User: The binder covers a mostly helical patch, with adjoining loops, on a 5'-deoxynucleotidase from Chlorellaceae. What meets that surface?

Target: MTEQQPSSSARAAAAAAAMPSAAQAIEFLTLLQHLKTQKRTGWVKRGVAGPESIADHMYRMGLMAMLVQGTQYDYHRCIKLALVHDVAEAIVGDITPTCGVSDADKFQLEAAAVQRIKAMLGGACLAGEEIEALWHEYEQGQSPEARLVKDFDKLEMILQAHEYEGAQGKVLQEFFDSTAGKWRTELGQSWAEEIYARRRQRQQQQQAAEASGGAAAAAENGAER

Starting minibinder, 88 residues: MDEEERRELEEFVEEHKNIVDLLFDDEDGSAAIFFTEDGKELLALIRPDGTGTLARAFEPEDEEVREAVDRLIEFLEERGFSVDELLA

Predicted structure:
Amino acid sequence: MTEQQPSSSARAAAAAAAMPSAAQAIEFLTLLQHLKTQKRTGWVKRGVAGPESIADHMYRMGLMAMLVQGTQYDYHRCIKLALVHDVAEAIVGDITPTCGVSDADKFQLEAAAVQRIKAMLGGACLAGEEIEALWHEYEQGQSPEARLVKDFDKLEMILQAHEYEGAQGKVLQEFFDSTAGKWRTELGQSWAEEIYARRRQRQQQQQAAEASGGAAAAAENGAER
Amino acid sequence: MDEEERRELEEFVEEHKNIVDLLFDDEDGSAAIFFTEDGKELLALIRPDGTGTLARAFEPEDEEVREAVDRLIEFLEERGFSVDELLA
């Protein structure tokens, strides 16, 4: 074996160059705190009590990704995509279609935020490079994993809408309407159908209870589709 | 943004260098300006077509940060830029 042996000092330097410094890491984690405290805009605009944060949304998507082990999907990559896809919202906030911002403008804002995050971690940082690459993979939506995680984003939203409707008596039909027919994968469509079935079952049970209890039900069911 | 406007913007950033950072995108000609308060950040994106967007995940409480944001908006509007504020 004639391979060069790097000194212990050279090995330590190489390892340090691959990681952010402690100061850089804590600065990044401090920025990420905003994902835990910022509530998802769609729920806030509808007056949902105790709405999920951006981080809550990303967390549930990560666990959805765990469920696709043993399929054609690389579930490790799906988990990473789920954790990274909304990272720019720590800076620019949760920009929704109703915010009056074009898709091109939204992309520019978020791309600038991702570049800031990468710079914050240091230019040679492996994690910063991967975060940027995963964010772009998700935005492009072309890989099998990105197509699936795009469906997970919509699935998490309609599941959450169904849960809020049941718990708080709200009608959140617009969240189901905005995603109808937009499933990119067979798996996404399949999970969406289960959510729709549970929603219909809840609605039927409410109608049956209201029929036995009187007229108050009619006012609450007027916009159901 | 023309060359003189870029120079003036860089001077603004230097005056506030502890709380303001600037990133130019040389390919599309936009400028991204970041304001920092206690590890929180907000972004003003300025485009070559004369439009700008101020996007914020939080409302700044520090007077120095508020004044810097206000001064940037005034600087841009005096030069004919239209700046929309996005609250998300």

Reply: All structures and binding effects here are inferred by computation, not observed. The binder lays a sheet across the target's hydrophobic Ile91, Val92 and Leu109. Binder Asp21 and Glu41 form salt bridges with target Arg116, while the binder's tail reaches the loop containing target Gly93 and Asp94.

User: What does p.Ala55Val do, in the binder's fourth strand?

Reply: Predicted binding is improved. Alanine touches only target Val92, whereas valine also reaches Leu109. Its branched side chain suits a strand and probably fills the space between these hydrophobic residues. This mutant becomes the best design so far.

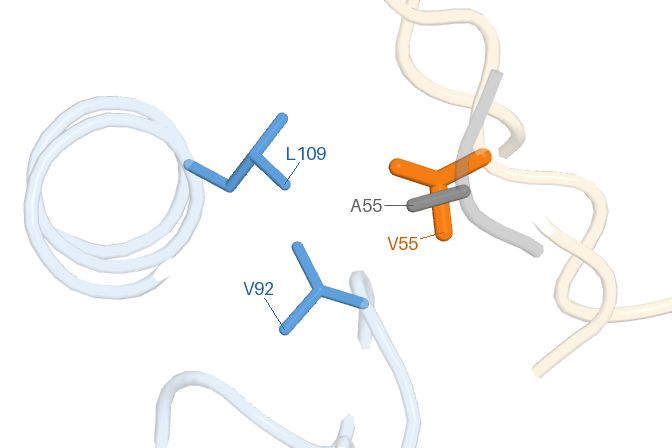
Position 55 in p.Ala55Val beside target Val92 and Leu109, with the old side chain gray, the new one orange and target residues blue. In every panel, a dashed line is a polar contact in that particular model; a bond that most other predictions lack is treated as absent in the text.

User: And adding p.Ala88Val, at the binder's tip?

Reply: This is predicted to be advantageous, and it carries forward. Alanine now meets only target Gly93, while valine lies against Gly93, Asp94 and Ile95. That broader nonpolar cover seems to outweigh a lost salt bridge between binder Arg47 and target Asp105.

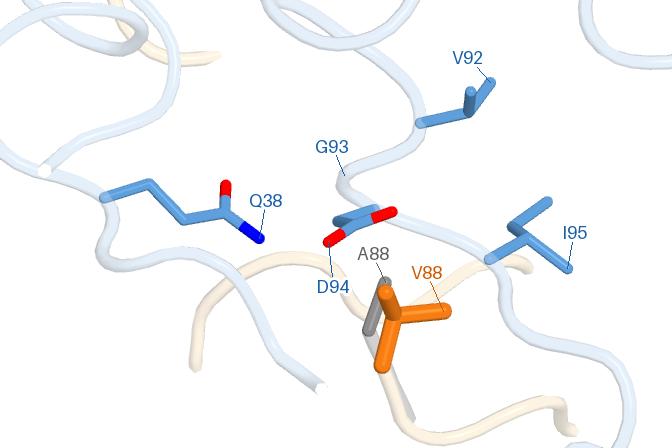
The p.Ala88Val site with target Gln38 and Val92 through Ile95.

User: What about p.Thr36Lys, in the second strand?

Reply: Predicted binding improves, so the lysine stays. Threonine only grazes target Arg116, and lysine puts a like charge near it, which would ordinarily repel. Elsewhere, binder Lys40 gains contact with target His34, while binder Asp28 loses its hydrogen bond to target Gln108. These contacts offer no clear explanation.

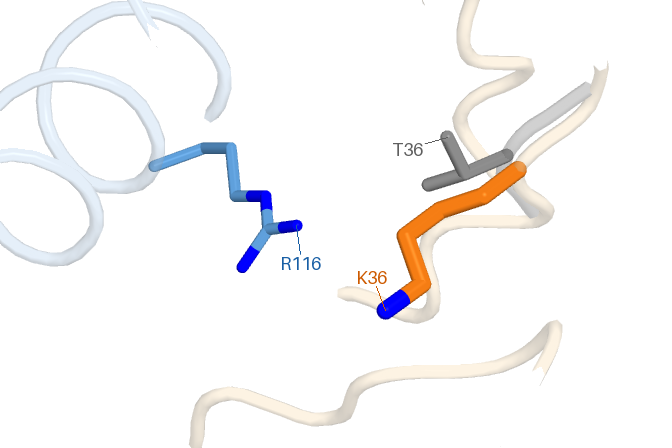
The p.Thr36Lys site with target Arg116.

User: How does p.Val88Phe compare?

Reply: Predicted binding is reduced, and valine is kept. The ring retains valine's contacts and adds target Val92, but binder Ala57 loses Val92 and binder Leu86 loses target Cys99. The extra bulk may displace its neighbours.

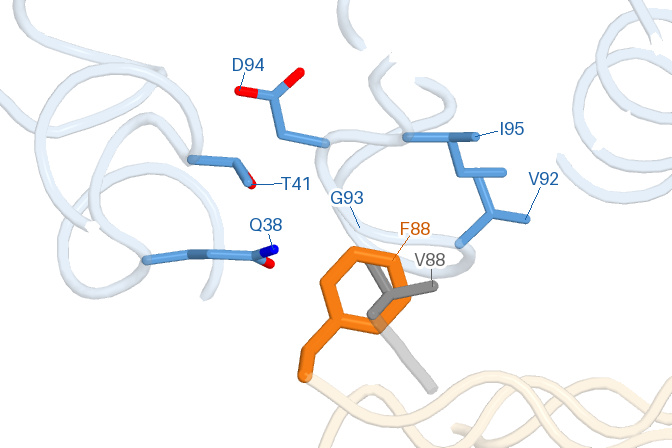
The p.Val88Phe site with target Gln38, Thr41 and Val92 through Ile95.

User: Suppose a mutant combines p.Asp21Asn, p.Leu23Met and p.Leu45Met, in the first and third strands?

Reply: It is predicted to be severely damaging and is dropped. The binder shifts, and neutral Asn21 loses the salt bridge to target Arg116. Binder Leu23 lies against target Gln115, Arg116 and Ala119, and Leu45 against Gln108 and Leu109, but the methionines merely brush other residues. No single substitution can be blamed.

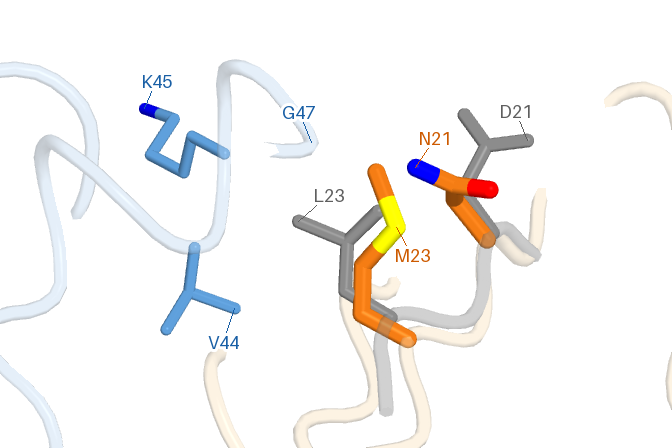
The p.Leu23Met and p.Asp21Asn sites near target Val44, Lys45 and Gly47, with the old binder laid onto the new pose.

User: What happens with p.Asp38Gly, in a binder loop?

Reply: Predicted binding is essentially unchanged. Neither residue makes lasting contact with the target, which probably explains the tolerance. The best design so far keeps its aspartate.

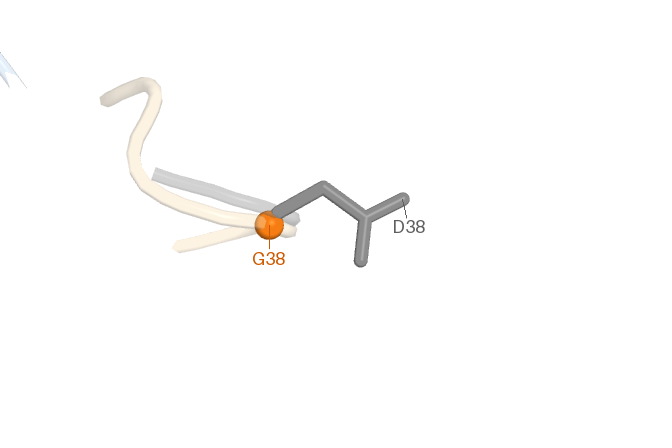
The p.Asp38Gly site, with no target residue close enough to draw.

User: And p.Arg47Ser, p.Phe81Leu and p.Val88Glu together?

Reply: Predicted binding is greatly reduced, so none is retained. The binder can no longer be placed reliably. Serine may be too short for Arg47's hydrogen bond to target Gln108, and glutamate brings charge where valine covers the target loop. Binder Phe81 has no stable target contact but could support the fold. Their separate effects are unresolved.

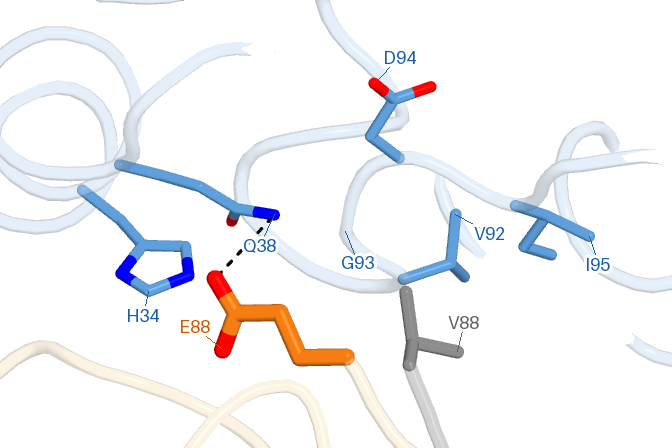
The p.Val88Glu site with target His34, Gln38 and Val92 through Ile95.

User: What does p.Gly52Ala do, in the fourth strand?

Reply: It is predicted to be highly damaging, and glycine stays. Binder Gly52 has no consistent target contact, yet the mutant has no reliable binding position. Contacts cannot explain this. Perhaps the fold lacks room for a methyl group or needs glycine's backbone freedom.

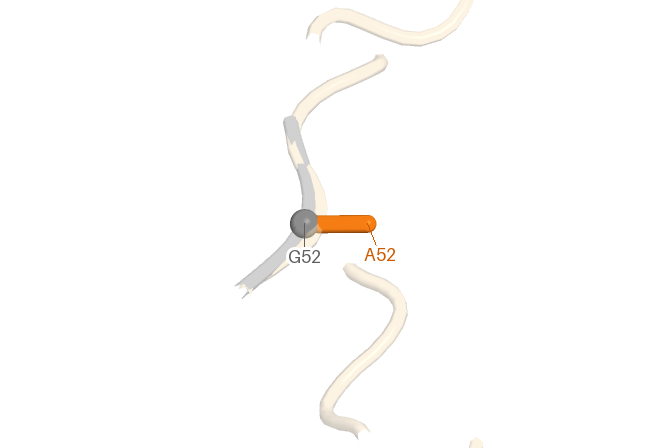
The p.Gly52Ala mutant laid onto the earlier pose, with no target residue close enough to draw.

User: How about p.Phe34His, in the binder's second strand?

Reply: Predicted binding falls sharply, and the substitution is discarded. Phenylalanine rests on target Ile91 and Arg116, while histidine keeps only Arg116. A smaller, more polar ring is presumably a poor cover for isoleucine.

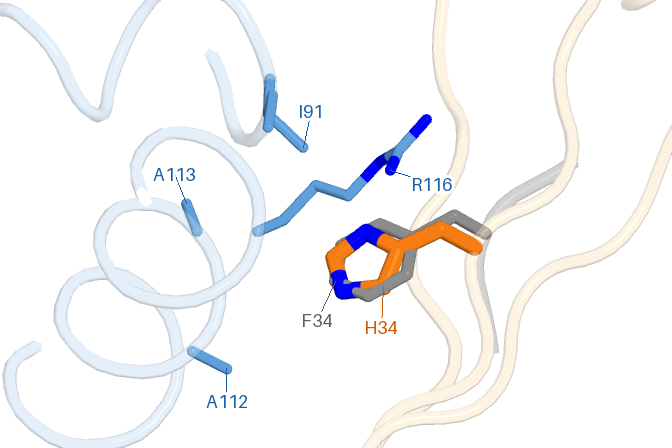
The p.Phe34His site with target Ile91, Ala112, Ala113 and Arg116.

User: And the reversal, p.Val55Ala?

Reply: Predicted binding is reduced, so valine remains. Alanine holds target Val92 but gives up Leu109, supporting the idea that this position works by spanning both.

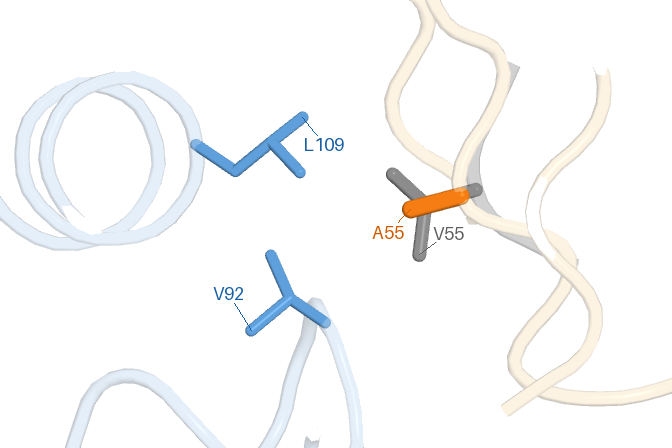
The p.Val55Ala site with target Val92 and Leu109.

User: What of p.Asp21Trp, p.Leu23Tyr and p.Leu45Asn as one mutant?

Reply: The combination is predicted to be very damaging and is set aside. The binder sits differently, with Trp21 skimming target Lys45, Tyr23 against target Lys39, Val44 and Pro51, and Asn45 hydrogen-bonded to target Gln38. These contacts apparently cannot replace Asp21's salt bridge and the leucines' packing, though no substitution is isolated.

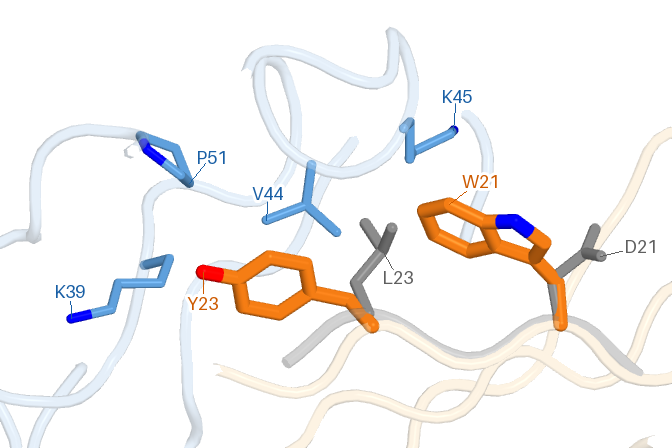
The p.Leu23Tyr and p.Asp21Trp sites near target Lys39, Val44, Lys45 and Pro51, with the old binder laid onto the new pose.

User: What follows from p.Glu41Pro, in the third strand?

Reply: Predicted binding is much reduced, and glutamate is retained. Proline touches target Leu31 and Ile91 and removes a like charge near target Glu27, but it forfeits the salt bridge to Arg116. Lacking a backbone amide hydrogen, it may also distort the strand. Binder Leu86 loses target Ile95 and Cys99 too.

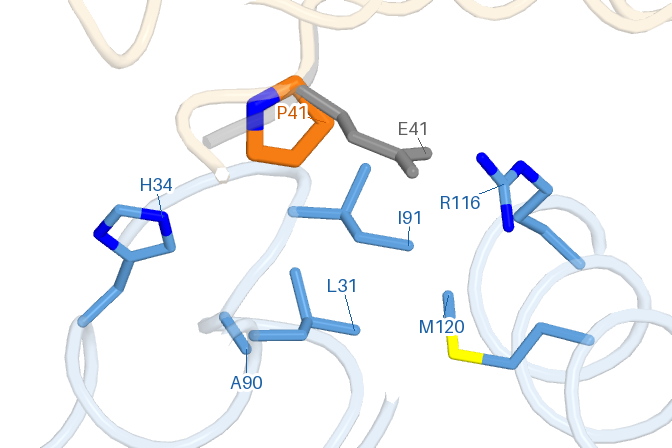
The p.Glu41Pro site with target Leu31, His34, Ala90, Ile91, Arg116 and Met120.

User: And p.Val88Glu by itself?

Reply: It is predicted to be damaging, though less so than the triple mutant containing it. Glutamate leaves target Gly93, Asp94 and Ile95 and only brushes Gln38. Its charge probably suits neither acidic Asp94 nor nonpolar Ile95. Valine stays.

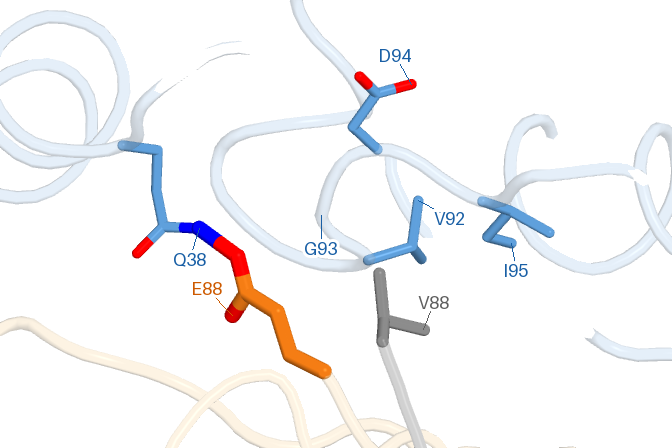
The lone p.Val88Glu substitution with target Gln38 and Val92 through Ile95.

User: How do p.Leu23Phe, p.Lys36Glu and p.Glu41Arg fare together?

Reply: Predicted binding drops steeply, and all are left behind. No dependable pose emerges. Arginine reverses the charge that pairs with target Arg116, and phenylalanine may crowd leucine's place on that helix. Binder Glu36 could in principle attract Arg116, but individual effects cannot be separated.

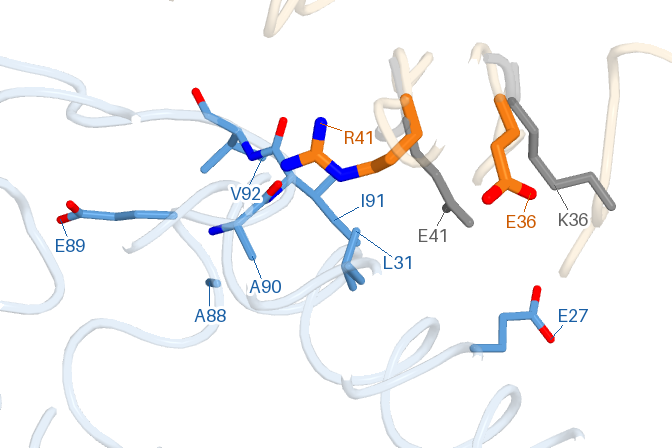
The p.Glu41Arg and p.Lys36Glu sites laid onto the earlier pose, with target Glu27, Leu31 and Ala88 through Val92.

User: What about p.Glu5Ile, p.Val20Ala and p.Leu87Tyr, in the first helix, first strand and fifth strand?

Reply: Predicted binding is improved, and all three carry forward. Binder positions 5 and 20 make no lasting target contact before or after, and tyrosine, like leucine, only grazes target Cys99. Binder Asp28 regains its hydrogen bond to target Gln108, while binder Arg47 loses packing there. The contacts leave the gain largely unexplained, and no one substitution earns the credit.

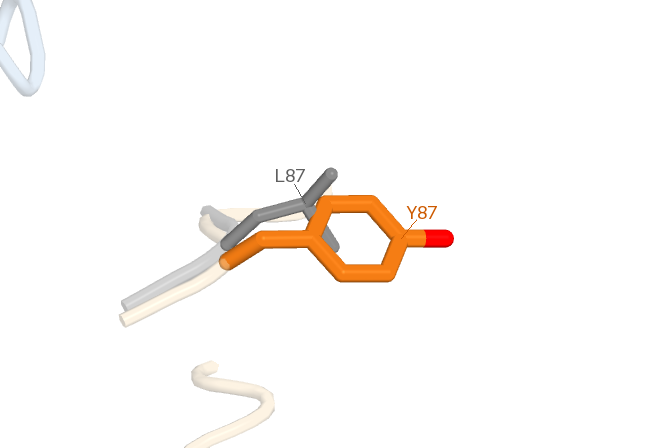
The p.Leu87Tyr site, with no target residue close enough to draw.

User: Which design is best overall?

Reply: That last mutant, which carries p.Glu5Ile, p.Val20Ala, p.Thr36Lys, p.Ala55Val, p.Leu87Tyr and p.Ala88Val. Its predicted binding is greatly improved over the start, and its interface is modelled with confidence.

Final sequence: MDEEIRRELEEFVEEHKNIADLLFDDEDGSAAIFFKEDGKELLALIRPDGTGTLVRAFEPEDEEVREAVDRLIEFLEERGFSVDELYV

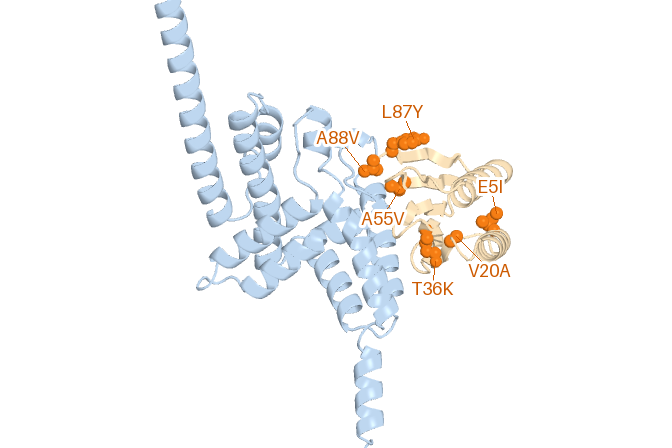
The final complex, with the target pale blue, the binder pale orange and side chains that differ from the start as orange spheres.

User: What does this target want from a binder?

Reply: The predictions favor well-fitted hydrophobic side chains with polar partners around them. Binder Val55 spans target Val92 and Leu109, and binder Phe34 covers target Ile91. At binder position 88, valine suits the target's Gly93 to Ile95 loop better than a smaller, bulkier or acidic residue.

Binder Asp21 and Glu41 supply negative charge for target Arg116, binder Leu23 and Leu45 lie along the same helix, and binder Asp28 and Arg47 hydrogen-bond to target Gln108. Of these, only Glu41 is changed alone, so the others' roles are less certain. Binder Lys36 is favored over threonine for unclear reasons.

The predictions argue against histidine at binder position 34, proline at 41, and alanine at 55 or in place of Gly52, even though that glycine has no steady contact with the target.